Nanobody substitutions against a Bacillales peptidoglycan-binding domain

Target, a peptidoglycan-binding domain-containing protein from Bacillales: MPVGTIVIVEGPITGHKDLTYHVLVRGSRGTLVQLVQNHLRAAGFYHGTCHGIFDRSTEQAVTQFQKQSNLPVTKQIHETDLLYLGIIE

Starting nanobody, numbered sequentially along the chain: EVQLVESGGGLVQPGGSLRLSCAASGGTSSSHVMGWFRQAPGKEREFVAAINTGSGIKAYADSVKGRFTISADNSKNTAYLQMNSLKPEDTAVYYCAKRRGVGTFDWGQGTLVTVSS

Co-folded model of the target and the binder:
């Protein structure tokens, strides 16, 4: 995890072609985390409340999603993960 | 059910170039995300590159950034992977994949790329 990176994301990201997406990590919070949780839950990877806090349960769900998808198992949400979650279209 | 047909694999010398194609046909509209994965002998399948054919957003594995370029031609329902500066480490079967849902894919049969002297 990069030193000094604090990721706080608000609002939906859909349709923003020029936005730089921040890495979501354990402890991240906001609307983008909630959206990630919703997509992971709909697919059966996440079973908790979609509260917008990147907690241990969210991290475990991200990890299983990455493993099943043959993506790098970073346990974090990068742009590639948002793409395959169907969040950035 | 989407059918994916890869082409363009072959034998190439280190430093050479190849262009892979993946033509998609059949099935109903689902995700716009198409991509490439590869599997070298004795290794797990790994992500290479992806494109959202609607938005044009692209993503690459770190190992191929600057050398590989993914693109799409929507009129032909085809994605392309331009592979430049090929290395022996790039030797693998390359699979085209189209995202069906979160964690689910339609896969092609694969095309072999061999980078060797």
């Amino acid at each position: 995890m990069p030193v000094g990176t604090i990721v706080i994301v608000e609002g939906p990201i859909t349709g923003h072609k020029d936005l730089t997406y921040h890495v979501l990590v354990r402890g991240s919070r906001g609307t983008l985390v909630q959206l990630v949780q919703n997509h992971l839950r709909a697919a059966g990877f996440y079973h908790g409340t979609c509260h917008g806090i990147f907690d241990r349960s969210t991290e475990q769900a991200v990890t299983q999603f990455q493993k099943q998808s043959n993506l790098p198992v970073t346990k974090q949400i990068h742009e590639t993960d948002l793409l395959y979650l169907g969040i950035i279209e | 059910e989407v059918q994916l047909v890869e082409s363009g694999g072959g034998l190439v010398q280190p430093g050479g170039s190849l262009r892979l194609s993946c033509a998609a046909s059949g099935g109903t509209s689902s995700s716009h995300v198409m991509g490439w994965f590869r599997q070298a002998p004795g290794k797990e399948r790994e992500f290479v590159a992806a494109i959202n054919t609607g938005s044009g957003i692209k993503a690459y594995a770190d190992s191929v950034k600057g050398r590989f370029t993914i693109s799409a031609d929507n009129s032909k329902n085809t994605a392309y992977l331009q592979m430049n500066s090929l290395k022996p480490e790039d030797t693998a079967v390359y699979y085209c994949a189209k995202r069906r849902g979160v964690g689910t894919f339609d896969w092609g049969q694969g095309t072999l790329v061999t980078v060797s002297s």

All structures and binding outcomes here come from computation, and none is measured.

1. G103W vs. the starting design: predicted to be much weaker. In CDR3, G103 hydrogen-bonds through its backbone to target Q68, whereas the variant cannot be placed reliably on the target. Glycine allows close approach and unusual backbone angles, and tryptophan may compromise either.

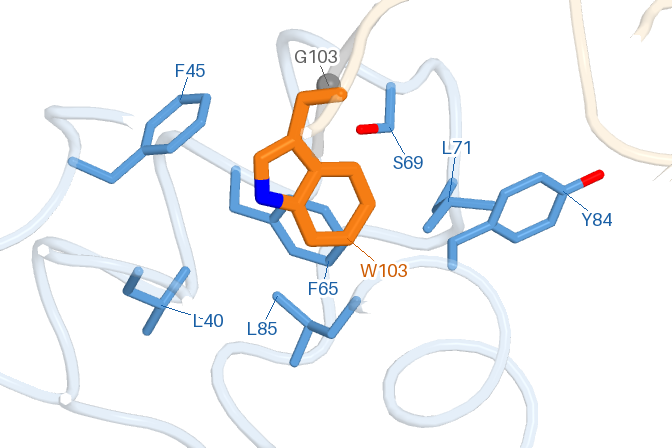
G103W overlaid on the earlier pose near target F45, F65 and S69, with the old side chain gray, the new one orange and target residues blue. Only one of the repeated predictions is pictured each time, with dashes for its possible hydrogen bonds; the text counts only contacts that most of the models share.

2. I57N with R99K is likely beneficial for binding, and both substitutions carry forward. CDR2 position 57 trades hydrophobic contact with target L83 and I88 for contact with target E89, including a backbone hydrogen bond that suits asparagine's amide. In CDR3, K99 still lies against target Y84 but lacks arginine's hydrogen bonds to the Y84 and L85 backbone. Framework F37 also loses contact with target Y84. The new bond may offset these losses, but neither substitution is tested alone.

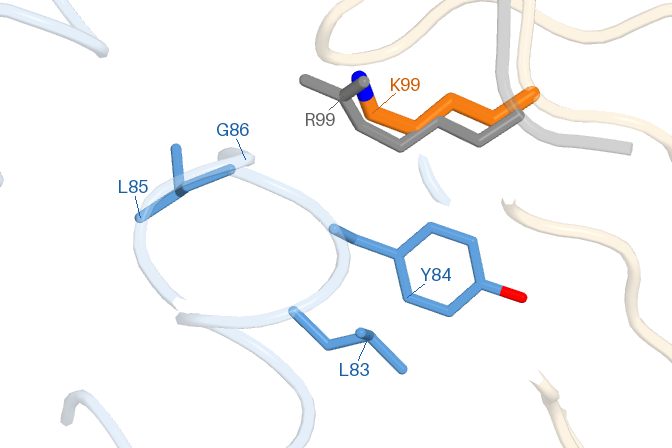
R99K beside target L83, Y84, L85 and G86.

3. With A50I and S55P, the binder is predicted to grip much worse than the best design so far. In CDR2, A50 rests against target Y84 and S55 grazes target E89, but the variant has no dependable binding position. Isoleucine could crowd the tyrosine, or proline could distort the loop.

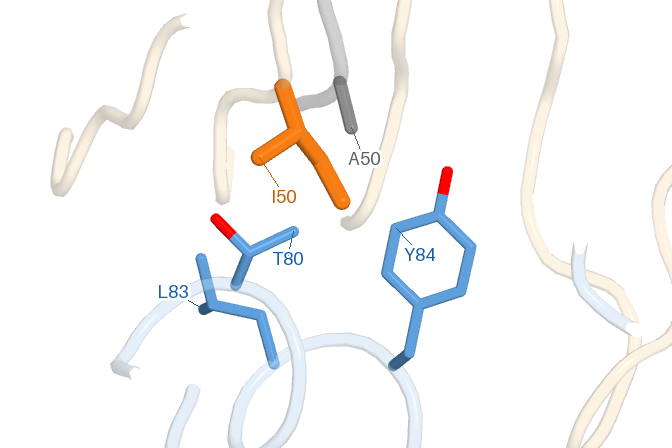
A50I near target T80, L83 and Y84.

4. Predicted binding verdict for G103Y: sharply worsened. The modelled complex becomes uncertain, leaving no support for the backbone bond to target Q68. This echoes step 1 and suggests that an aromatic ring does not fit at this point in CDR3.

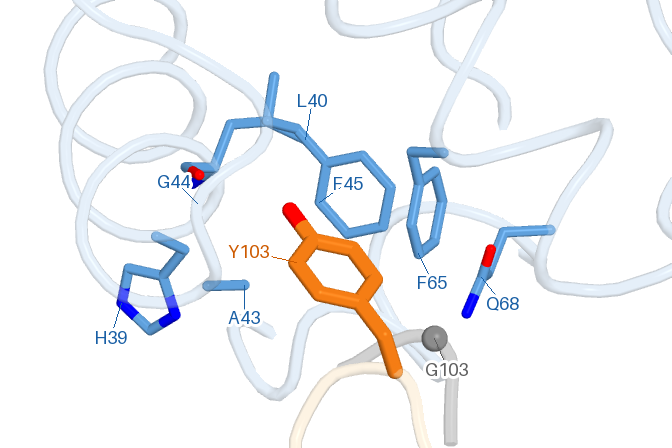
G103Y overlaid on the earlier pose near target A43, F45, F65 and Q68.

5. The S55E, A59P, V102A variant is expected to bind far less tightly than the best design so far, and its placement is unresolved. Glutamate puts a negative charge near target E89, and proline constrains CDR2 where A59 meets target T80. Alanine shortens the CDR3 side chain that touches target A43, F45, F65 and L85. Any of these could be responsible.

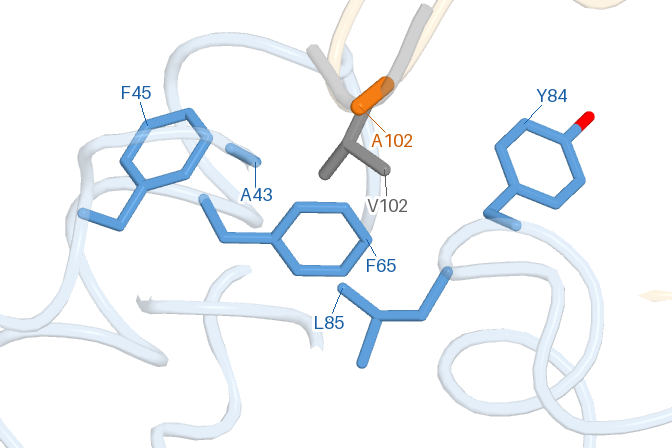
V102A near target A43, F45, F65 and L85.

6. K58T vs. the best design so far: predicted to be stronger, so it is kept. Neither lysine nor threonine at this CDR2 position touches the target consistently, so its own contacts do not explain the gain. An indirect effect on the loop is possible, since nearby S55 now hydrogen-bonds to the backbone of target E89.

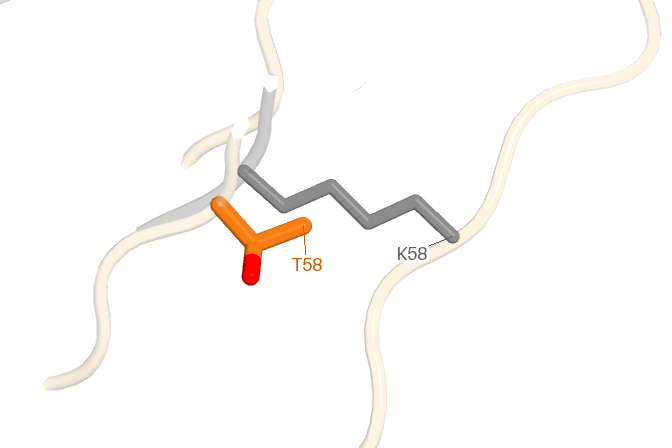
K58T, with no target residue close enough to draw.

7. S55D is likely very detrimental to binding. Serine contacts target E89 and hydrogen-bonds to its backbone, while the aspartate variant has no trustworthy pose. Aspartate cannot donate a hydrogen bond as serine's hydroxyl does, which may matter alongside its added charge.

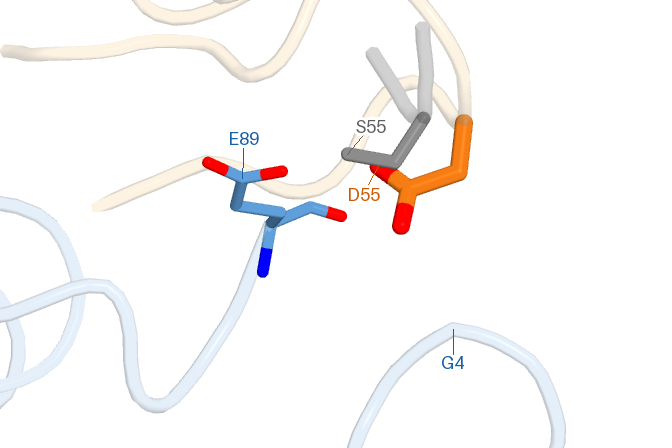
S55D near target G4 and E89.

8. With G35K and S55D, the binder is modelled as gripping much worse, with no clear placement. G35 in CDR1 only brushes target Y84, and lysine adds length and charge there. Because S55D is already very unfavorable alone, lysine's own effect is unknown.

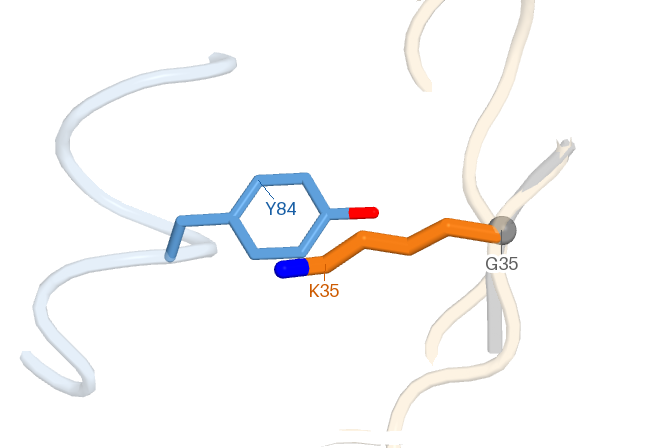
G35K overlaid on the earlier pose beside target Y84.

9. Predicted binding verdict for V33I with A59H: greatly worsened. V33 in CDR1 lies against target L83 and Y84, and A59 against target T80. Both side chains grow and the pose becomes uncertain, which suggests crowding at one site or both.

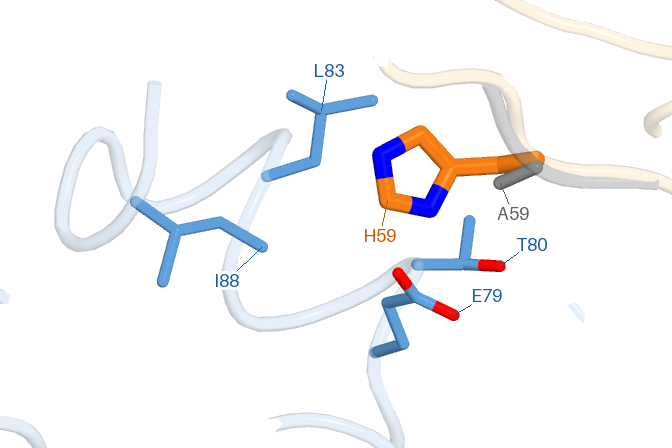
A59H overlaid on the earlier pose near target E79, T80, L83 and I88.

10. The N57V, V102F, G103S variant is predicted to bind far less tightly than the best design so far and cannot be positioned reliably. Valine lacks the amide that bonds to the backbone of target E89. Phenylalanine may overfill the space by target A43, F65 and L85, and serine replaces the glycine bonded to target Q68. Their effects cannot be separated.

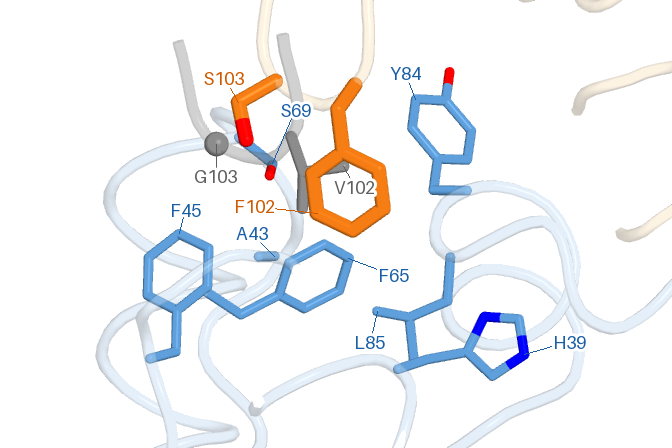
V102F and G103S near target A43, F65, S69 and L85.

11. S55P, T58R and F105L vs. the best design so far: predicted to be much weaker, with the binding geometry in doubt. Proline removes the hydroxyl beside target E89, and arginine restores a positive charge at a position without persistent target contact. Leucine replaces the CDR3 ring lying against target S69 and Y84. No single cause is established.

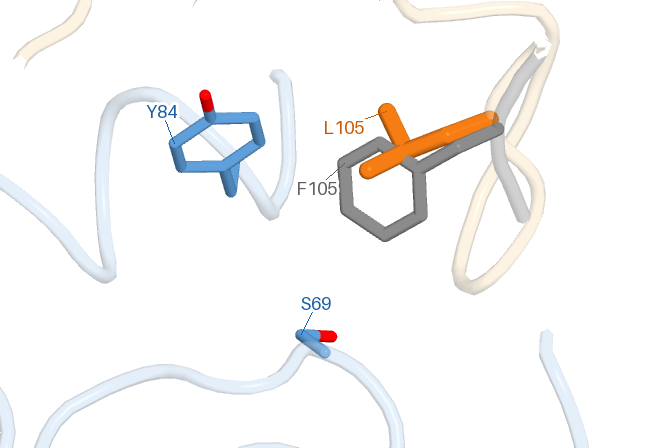
F105L overlaid on the earlier pose beside target S69 and Y84.

12. S55K is likely very detrimental to binding. Lysine might seem to suit the acidic target E89, yet serine's backbone-directed bond gives way to an unresolved complex. Both charges are unfavorable here, so the site probably depends on a small, neutral side chain more than on charge pairing.

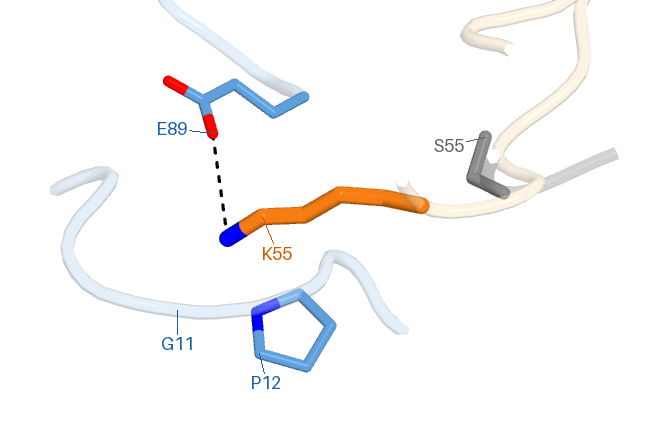
S55K near target G11, P12 and E89.

13. With T58F and G103L, the binder is expected to grip much worse, and no convincing pose emerges. T58 has no lasting target contact to lose, whereas G103 bonds to target Q68. Steps 1 and 4 make the loss of glycine the likelier cause, though T58F may contribute.

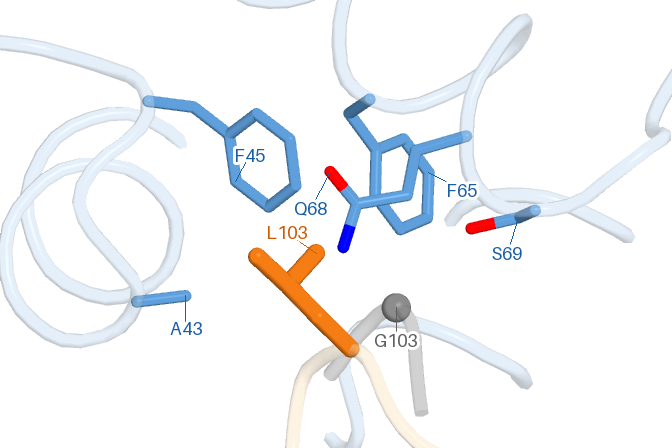
G103L overlaid on the earlier pose near target F65, Q68 and S69.

14. Predicted binding verdict for N57I, T104V and F105Q: about steady, and none is retained. I57 gives up the backbone bond to target E89 and only skims target E79, L83, I88 and E89. Binder N52 and S55 also stop resting against E89. Q105 touches target S69 and Y84 more lightly than phenylalanine, while CDR3 position 104 has no regular contact before or after. These losses do not explain the even outcome, but they suggest that neither N57 nor F105 is indispensable.

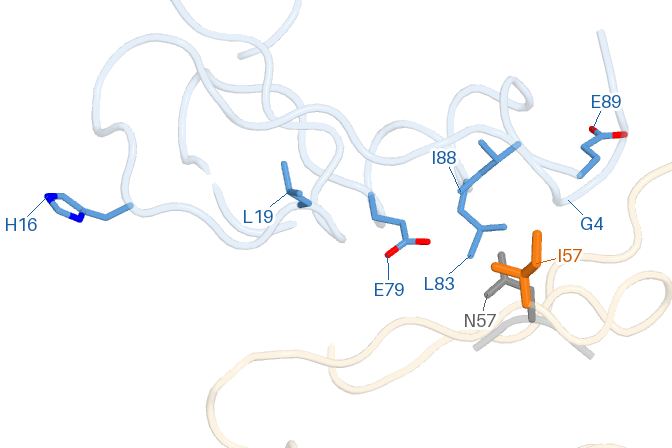
N57I near target E79, L83, I88 and E89.

15. The F105Y variant is predicted to bind far less tightly than the best design so far. Adding just a hydroxyl to the ring against target S69 and Y84 leaves the complex poorly defined. Since the glutamine-containing variant holds up, polarity alone is an unlikely explanation, and the longer rigid side chain may simply not fit.

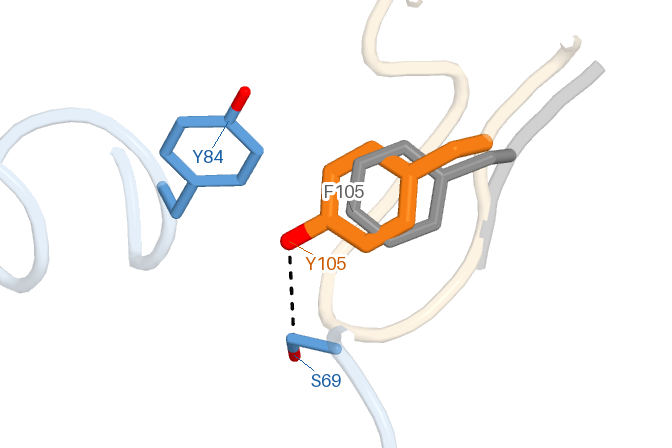
F105Y beside target S69 and Y84.

16. A59Q vs. the best design so far: predicted to be much weaker. Alanine's methyl group sits against target T80, while the glutamine variant has no reliable placement. This isolated substitution suggests little spare room, consistent with the proline and histidine combinations.

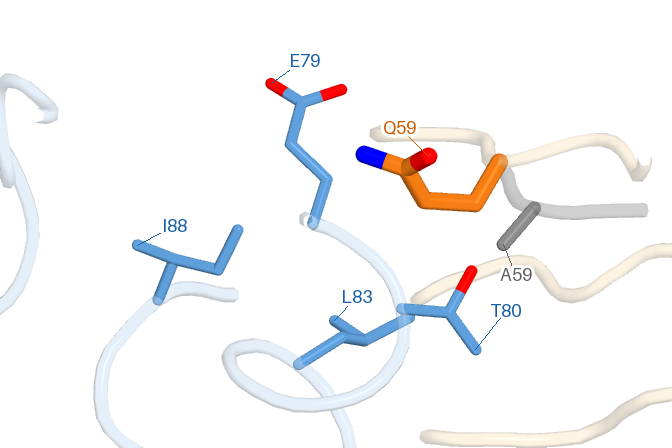
A59Q near target E79, T80, L83 and I88.

17. S29N with H32K and M34V is likely beneficial for binding, and all three CDR1 substitutions are kept. None of the old side chains touches the target consistently, and of the new ones only V34 makes even light contact, with target Y84. That hardly explains the gain, which may come from loop shape and cannot be assigned to one substitution.

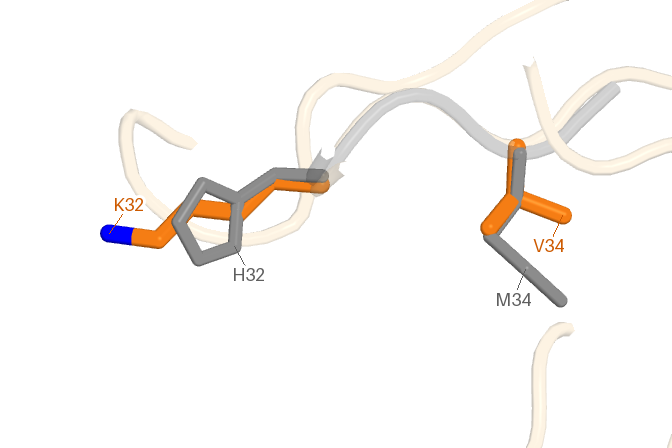
M34V and H32K, with no target residue close enough to draw.

The best design overall comes from step 17 and carries S29N, H32K, M34V, I57N, K58T and R99K. It is predicted to bind far better than the start, with a confidently modelled interface.

Final sequence: EVQLVESGGGLVQPGGSLRLSCAASGGTNSSKVVGWFRQAPGKEREFVAAINTGSGNTAYADSVKGRFTISADNSKNTAYLQMNSLKPEDTAVYYCAKKRGVGTFDWGQGTLVTVSS

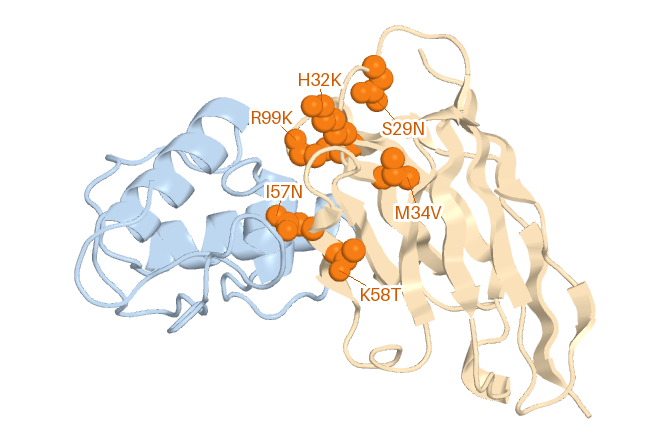
The final complex, with the target pale blue, the binder pale orange and side chains that differ from the start as orange spheres.

The predictions favor a binder that surrounds target Y84 with compact V33 and A50, aromatic F47 and F105, and K99. In the framework, R45 and the F47 backbone hydrogen-bond to target N70, which F37 also touches. Of these framework residues, none is varied, so their importance rests on contacts alone.

In CDR3, the models favor glycine at 103 for the backbone bond to target Q68. A modest hydrophobic side chain at 102 meets target A43, F65 and L85, though alternatives to valine appear only in combinations. In CDR2, they favor alanine at 59 against target T80, threonine over lysine at 58, and neutral polar residues around target E89: N52, S55 and, less strictly, N57.

The clearest predicted liabilities are aromatic rings at 103, either charge at 55, glutamine at 59 and tyrosine at 105. Gains in predicted binding come with the small contact residues left intact, and sometimes from positions with little or no direct target contact.